The target is a bacterial response regulator receiver, the kind of domain that is typically phosphorylated in two-component signalling.

Target sequence: MNKEVLAAVSDMIFAAKINGAATQAEVNVTFVKSLEKLIERATNLTPKLIILDLNNPRFDSITAIKELKSNQALCAIPIVGFLSHVQVELRRQAQEIGCDVTIPRSQFNTNLVDILSGQYPSQKTK

The binder is a nanobody, numbered sequentially along its chain rather than by an antibody scheme.

Starting sequence: EVQLVESGGGLVQAGGSLRLSCVASGISEDIDLMAWYRQPPGNERDWVATIEEGESALADSVKGRFTVSRDNAKNTLYLQMNSLEPEDTATYYCWDFLNTIWGQGTLVTVSS

Predicted structure:
């Protein structure tokens, strides 16, 4: 059973909360701070889930999604992006380029264990 | 090869102070994002404090009583714990995000 999750987050409080929730969700979370390391770790770990903080000022999440989705070995890995709910244009852009799930930051924080376990909140539209 | 070793735990009376240390060795990734967690007896491991470069954050339950700091020259993370309460009794663990490793833990017991 694949227990590997890969996360690129800038906020130290969110990183700490994700790591704490990982024990409860029985997953291993690997953290990265660069696109180069993201691709390297995704290739080596073949994670079941990639989590991106779309508001990360030091990490180009849009380019990361494009590179992940254009890589045949990595494109099937689900990508969950979280962001401030007021960033409507960023959310639309991320969805257009292939981010599988986009979640407001507050909703991500509330559902952290479920998300790490592979259970995502409803994305609306039925 | 990468190891985190916590120390400084022990028995202390309520109202007392302790300083925990976490020494990192064998590091293959930068140690710029580190955290303290604690596991009270019979409970889940809870977040206590995180530090990244010059910024730190603390859990609400310890704000004003605990301080986290780091000595980069010694690859050592510290947790200064003041005004200790019996509820602070736990095994305290050091975590390094980029090297993805836990320490072995150090036990803190706060008696009333």
């Amino acid at each position: 059973m694949n227990k590997e999750v890969l996360a690129a987050v800038s906020d130290m409080i969110f990183a700490a909360k994700i790591n704490g929730a990982a024990t409860q969700a029985e997953v291993n979370v690997t953290f990265v701070k660069s696109l180069e390391k993201l691709i390297e770790r995704a290739t080596n770990l073949t994670p079941k889930l990639i989590i991106l903080d779309l508001n990360n000022p030091r990490f180009d999440s849009i380019t990361a999604i494009k590179e992940l989705k254009s890589n045949q070995a990595l494109c099937a890995i689900p990508i969950v992006g979280f962001l401030s709910h007021v960033q409507v244009e960023l959310r639309r852009q991320a969805q257009e380029i292939g981010c599988d799930v986009t979640i407001p930051r507050s909703q991500f924080n509330t559902n952290l264990v479920d998300i790490l376990s592979g259970q995502y909140p409803s994305q609306k539209t039925k | 090869e990468v190891q985190l070793v916590e120390s400084g735990g022990g028995l202390v009376q309520a109202g007392g102070s302790l300083r925990l240390s976490c020494v990192a060795s064998g590091i293959s990734e930068d140690i710029d994002l580190m955290a303290w967690y604690r596991q009270p007896p019979g409970n889940e491991r809870d977040w206590v404090a995180t530090i990244e470069e010059g910024e730190s954050a603390l859990a609400d339950s310890v704000k004003g009583r605990f301080t986290v700091s780091r000595d980069n020259a010694k690859n050592t993370l510290y947790l200064q714990m003041n005004s200790l309460e019996p509820e602070d009794t736990a095994t305290y663990y050091c975590w390094d995000f980029l090297n993805t490793i836990w320490g072995q833990g150090t036990l803190v017991t706060v008696s009333s």

The site on the target combines a helical stretch, including Met12, Ile13, Ala15, Ala16 and Asn19, with a strand running from Asn28 to Val32. Beyond the strand lie the positively charged Lys33, Lys37 and Arg41. All structures and binding effects here are computed estimates, and confirming them would take experiments.

In the starting design, the binder's Leu33, Thr50 and Glu52 gather around target Met12, while its Tyr37, Trp47 and Phe97 lie against the helix. Its Glu29, Asp32 and Glu52 form salt bridges with the target. This design begins as the current lead, and each variant is one swap in whichever design leads at that point.

Relative to the current lead, T50G makes the predicted interaction much weaker. The binder's Thr50, in CDR2, packs against target Met12, and with glycine there the complex has no reliable pose. Losing the side chain plausibly removes support for the methionine and loosens the binder's backbone.

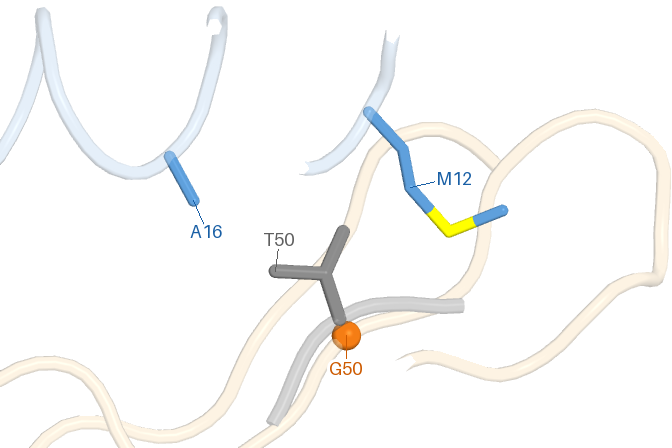
T50G near target Met12 and Ala16, with the variant laid onto the earlier pose, the old side chain in gray, the new in orange and target residues in blue. Throughout, dashed lines are the polar contacts of just the one model drawn; the text counts only contacts that most of the models share.

Under T100D, the predicted affinity drops sharply. The binder's Thr100, in CDR3, only grazes target Val29 and Thr30, yet aspartate leaves the binding mode uncertain. A charge may be costly against this uncharged part of the strand, where it would shed water without finding a countercharge.

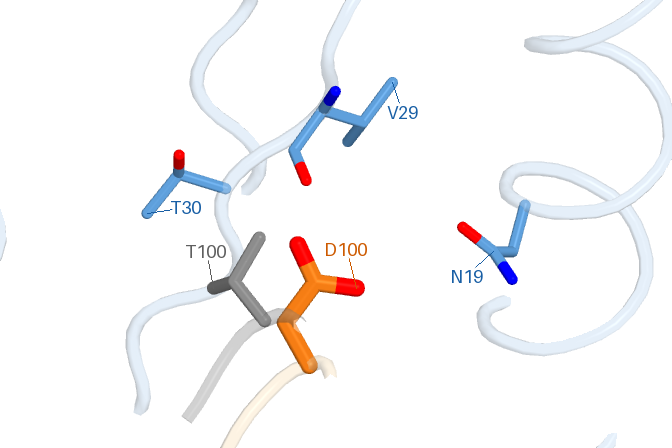
T100D beside target Asn19, Val29 and Thr30.

Next comes T50P, and predicted affinity improves. Like threonine, proline packs on target Met12, but the pose shifts. The binder's Glu29 and Asp32 gain salt bridges to target Lys33 and Arg58, respectively, while its Tyr37 loses its hydrogen bonds and Glu52 its bridge to Lys33. The compact, nonpolar ring may suit the methionine, though the rearrangement obscures the cause. This variant becomes the current lead.

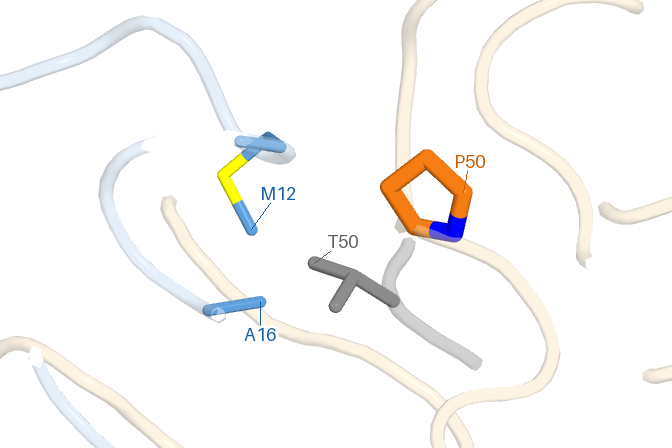
T50P beside target Met12 and Ala16.

Compared with that lead, L33W strengthens the predicted interaction. In CDR1, leucine reaches target Ser10 and Met12; tryptophan keeps these and extends to Val9, Asp11, Ala15 and Lys33. The binder also packs more extensively on target Ile13. The broad ring probably buries enough surface to outweigh the loss of the salt bridges just gained. The swap is carried forward.

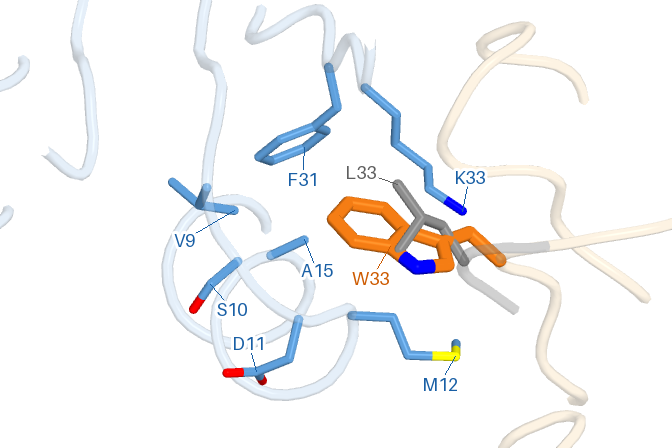
L33W among target Val9, Ser10, Asp11, Met12, Ala15, Phe31 and Lys33.

With P50S, the computed affinity falls steeply. The binder's Pro50 now rests on both Met12 and Ile13 of the target, whereas the serine variant has no dependable placement. A small polar side chain seems a poor partner for these greasy residues.

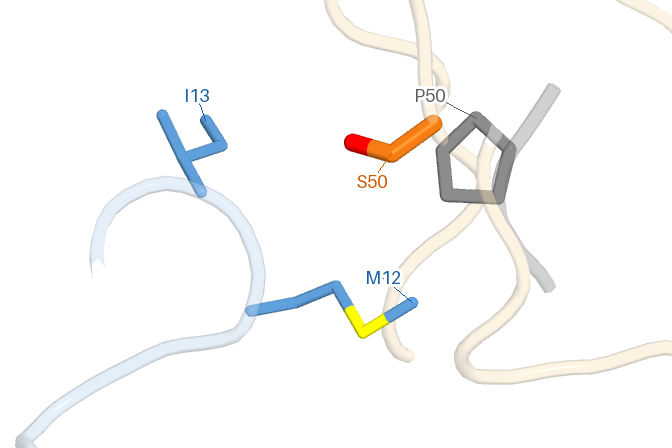
P50S beside target Met12 and Ile13.

I51V is next, and predicted affinity worsens. Either side chain at this CDR2 position just brushes target Met12, and the binder's Trp33 even gains contact with target Phe31. The contacts do not explain the decline.

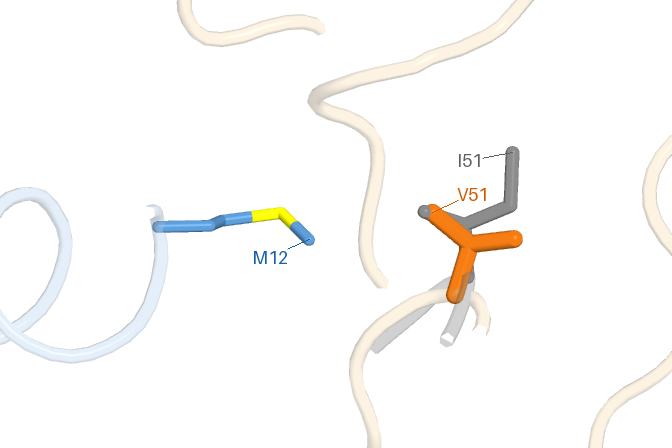
I51V near target Met12.

Against the current lead, N99S makes the modelled interaction far weaker. The binder's Asn99 has only a glancing contact with target Arg41, but serine leaves the complex without a trustworthy pose. Asparagine may help shape CDR3, a role that interface contacts would not reveal.

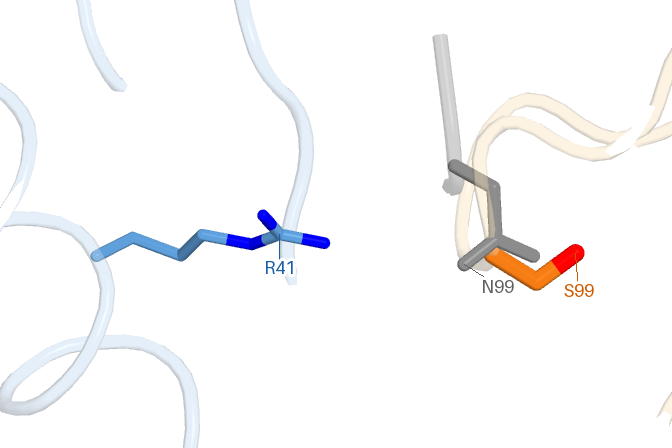
N99S near target Arg41.

Under D32T, expected affinity moves far downward. The binder's Asp32, in CDR1, forms a salt bridge with target Lys33, while neutral threonine merely skims that lysine and Met12. New packing elsewhere, on target Phe31 and Val32, does not compensate, which suggests that Lys33 needs an acidic partner.

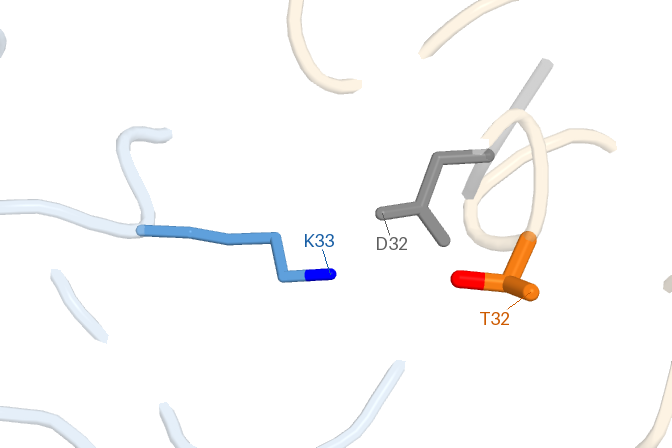
D32T beside target Lys33.

For L98Y, predicted affinity is much worse. The binder's Leu98, in CDR3, packs on target Phe31 and Lys33, and its backbone hydrogen-bonds to Arg41. Tyrosine adds contact with target Val32 but loses that bond, and the binder's Trp33 and Pro50 let go of target Lys33 and Ile13, respectively. The longer, hydroxyl-tipped side chain may unsettle the surrounding fit.

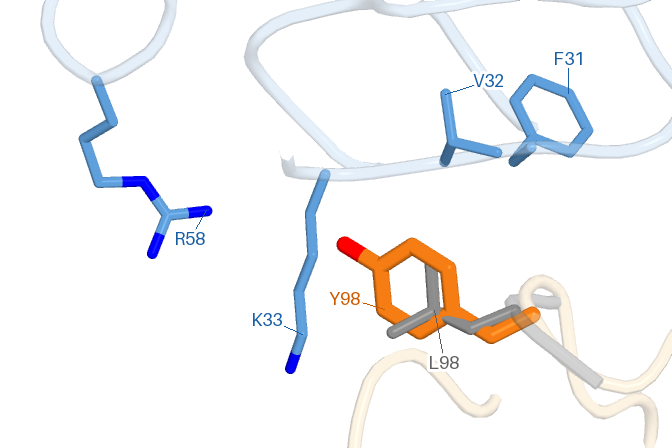
L98Y among target Phe31, Val32, Lys33 and Arg58.

Relative to the current lead, E52D makes the predicted interaction stronger. By now the binder's Glu52, in CDR2, has no persistent contact. Aspartate, one carbon shorter, packs on target Met12 and takes over the salt bridge to Lys33 from the binder's Asp32, presumably because its charge is better placed. The binder's Glu29 also pairs with target Lys37 and Arg41, and its Trp33 trades target Val9 and Asp11 for Phe31. This variant takes the lead.

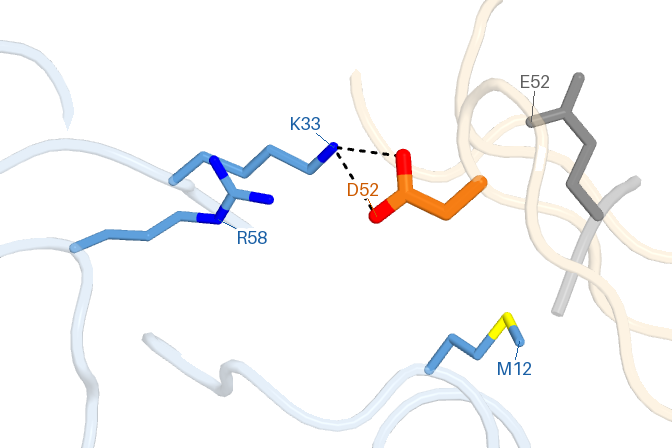
E52D beside target Met12, Lys33 and Arg58, with the old binder laid onto the new pose.

Under P50E, the computed affinity declines. Proline at this stage touches target Met12, Ile13 and Ala16, and glutamate retains only Met12. The binder's Trp47 and Ala57 also lose packing on the helix. Glutamate's carbon stem may preserve some contact, but its charge is likely unwelcome on this nonpolar patch.

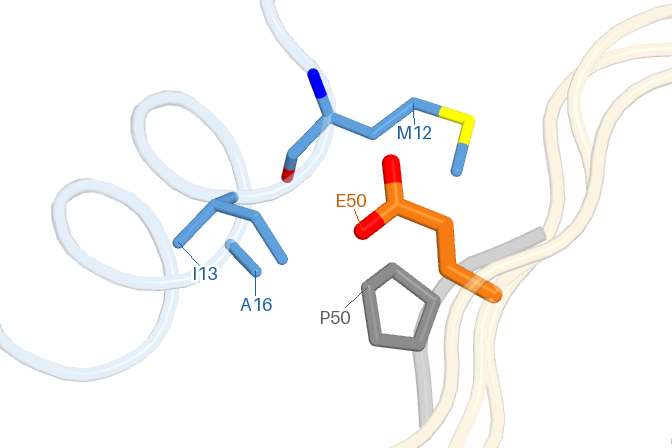
P50E beside target Met12, Ile13 and Ala16.

Next is F97T, for which predicted affinity worsens greatly. The binder's Phe97, in CDR3, spans helix and strand, packing on target Ala15, Ala16 and Phe31. Threonine makes no lasting contact, and the binder's Trp33 and Asp52 lose their hold on target Lys33. A hydrogen bond gained between binder Trp95 and target Asn19 appears a poor exchange for the ring.

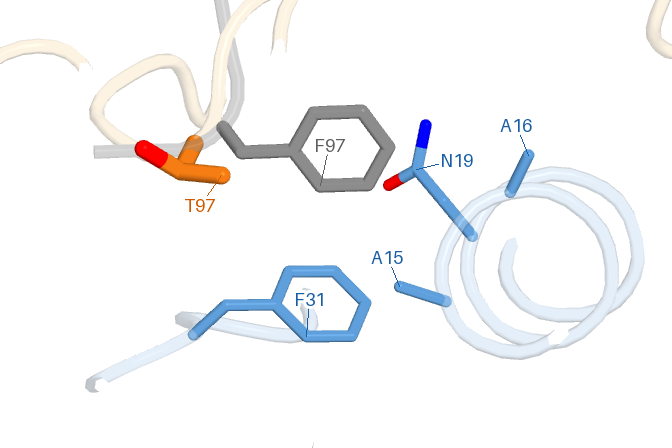
F97T among target Ala15, Ala16, Asn19 and Phe31.

Compared with the current lead, F97R greatly weakens the modelled interaction. Arginine is long enough to reach target Phe31, but it misses both alanines and brings a positive charge close to target Lys33. The binder's Glu29 loses its salt bridges, although Asp32 regains its own. Together, the swaps at position 97 suggest that length alone cannot replace a broad nonpolar surface.

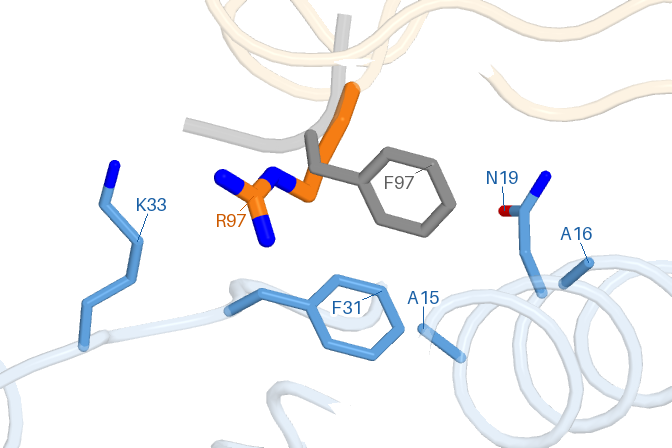
F97R among target Ala15, Ala16, Asn19, Phe31 and Lys33.

With S56N, the expected affinity moves downward. The binder's Ser56, in CDR2, lightly touches target Met12, and asparagine has no consistent contact. Elsewhere, the binder's Glu29 loses its salt bridges and Tyr37 its hydrogen bond to the backbone of target Ala16, while Asp32 and Trp33 gain contacts. The effect seems indirect, and its cause is unclear.

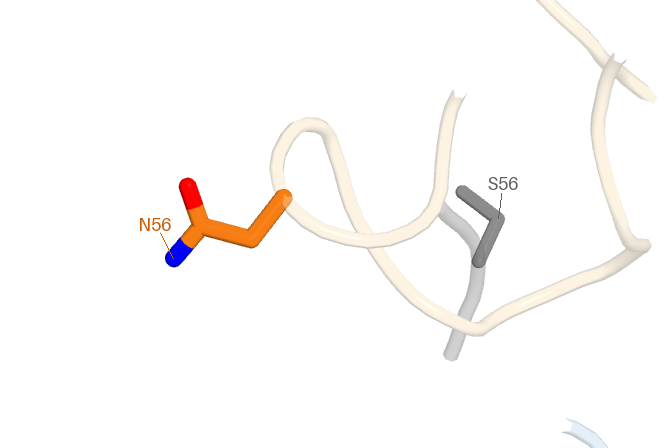
S56N, with the old binder laid onto the new pose and no target residue close enough to be drawn.

L98F follows, and predicted affinity is about the same. Leucine in this lead packs only on target Lys33, while phenylalanine also covers Phe31 and Val32. However, the binder's Trp33 gives up Phe31 and Lys33 for Val9 and Asp11, and the bridge to Lys33 passes from binder Asp52 back to Asp32. Gains and losses appear to cancel, so Leu98 stays. Tyrosine's earlier penalty may owe something to its hydroxyl, though that swap was made in a different lead.

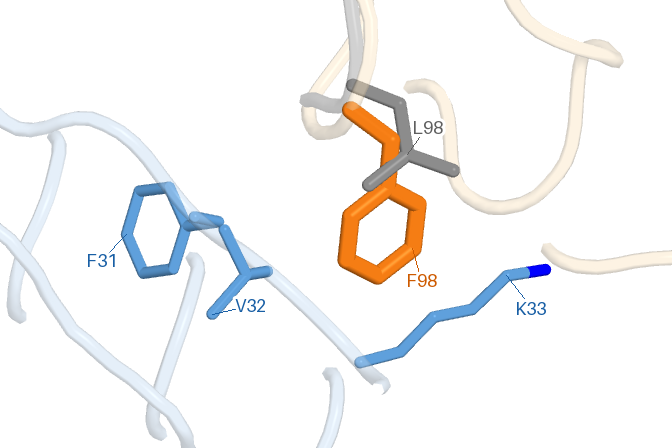
L98F beside target Phe31, Val32 and Lys33.

Relative to the current lead, W33N makes the predicted interaction much weaker. The binder's Trp33 lies against target Ala15, Phe31 and Lys33, and with asparagine no convincing pose emerges. A small amide probably cannot cover the same surface, in keeping with the earlier benefit of enlarging this side chain.

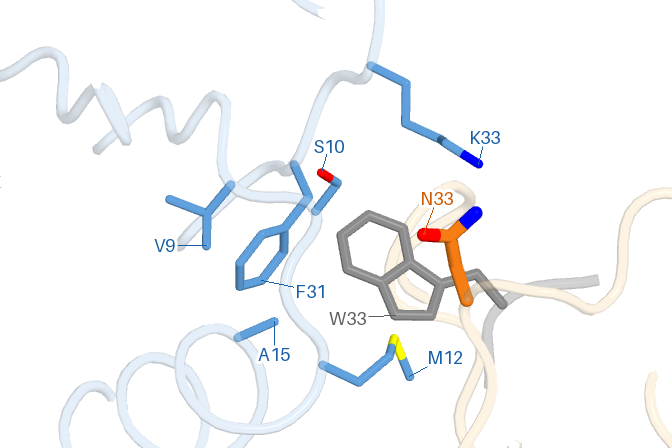
W33N among target Val9, Ser10, Met12, Ala15, Phe31 and Lys33.

Under P50G, the computed affinity drops a long way. Proline's packing on target Met12, Ile13 and Ala16 shrinks to a faint touch on Met12. The binder's Glu53 gains salt bridges to target Lys33 and Arg58, but these apparently cannot make up for an empty space against the helix.

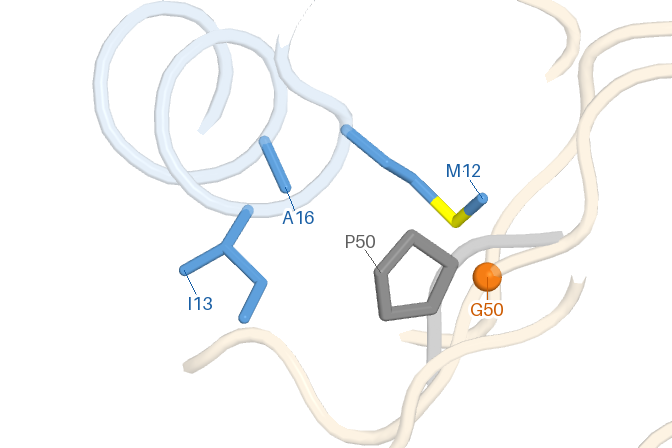
P50G beside target Met12, Ile13 and Ala16.

For T100S, predicted affinity improves. Where threonine only skims the target's strand, serine packs on Thr30 and hydrogen-bonds to Asn28, Thr30 and the backbone of Val29. The binder's backbone also gains hydrogen bonds, from Phe97 to the backbone of target Phe31 and from Leu98 to target Arg41, and its Glu53 pairs with target Lys33. Dropping a methyl group while keeping a neutral hydroxyl probably lets CDR3 settle closer. This variant becomes the current lead.

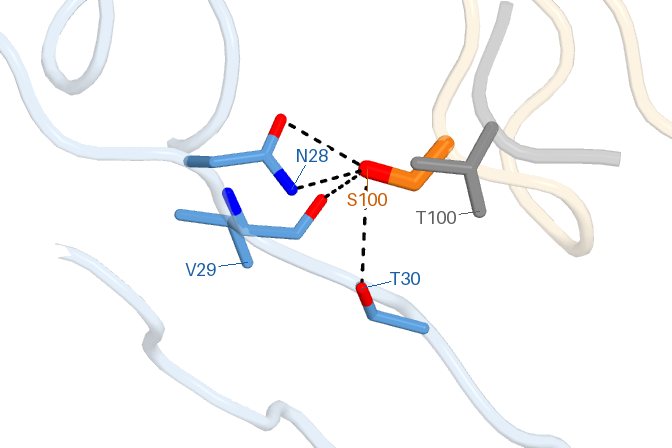
T100S beside target Asn28, Val29 and Thr30.

Against that lead, P50W makes the modelled interaction far weaker. Proline packs on target Met12 and Ala16, and tryptophan on Met12 and Ile13. Meanwhile, the binder's Trp33, Glu44 and Trp47 lose contact with target Ala15, Gln24 and Lys17, respectively. The large ring likely props the binder away from the helix, so nonpolar character is not enough here.

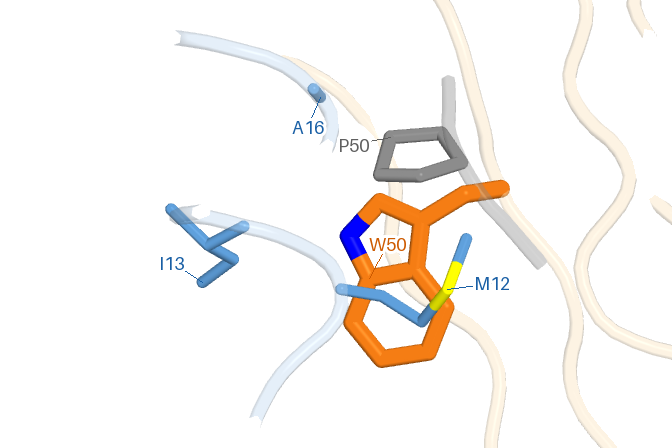
P50W beside target Met12, Ile13 and Ala16.

The best design overall carries L33W, T50P, E52D and T100S. It is predicted to bind far better than the starting nanobody, and its interface is modelled with confidence.

Final sequence: EVQLVESGGGLVQAGGSLRLSCVASGISEDIDWMAWYRQPPGNERDWVAPIDEGESALADSVKGRFTVSRDNAKNTLYLQMNSLEPEDTATYYCWDFLNSIWGQGTLVTVSS

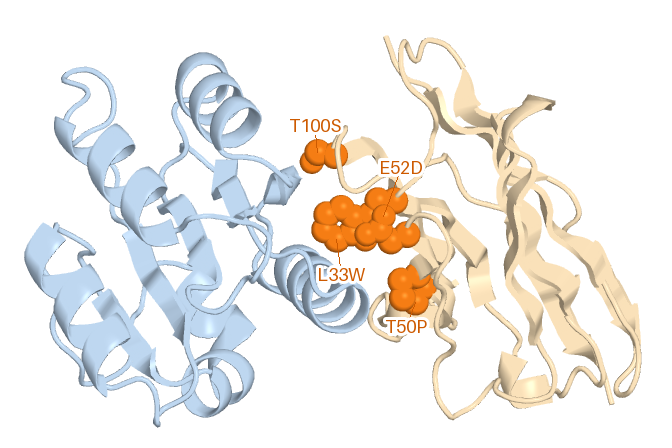
The whole final complex, with the target in pale blue, the binder in pale orange and side chains that differ from the start as orange spheres.

What the predictions favor against this target is nonpolar packing sized to each position. Binder positions 33 and 97 do best with aromatic rings, tryptophan and phenylalanine, against target Ala15 and Phe31. Position 50 prefers compact proline against target Met12 and Ala16. The framework residues Tyr37 and Trp47, along with Trp95 in CDR3, also line the helix, although no swap tests them.

Around this core, the predictions favor acidic partners for target Lys33, supplied finally by binder Asp52 and Glu53, and a small neutral serine at position 100 to hydrogen-bond with the target's strand. Position 98 accepts leucine or phenylalanine. The binder's Asp32, Ile51, Ser56 and Asn99 are worth keeping, since the swap tried at each lowers predicted affinity.

The choices to avoid, by these predictions, are glycine, serine, glutamate or tryptophan at binder position 50, small polar residues at 33 or 97, tyrosine at 98, aspartate at 100, and an arginine at 97 that brings its positive charge close to the target's Lys33.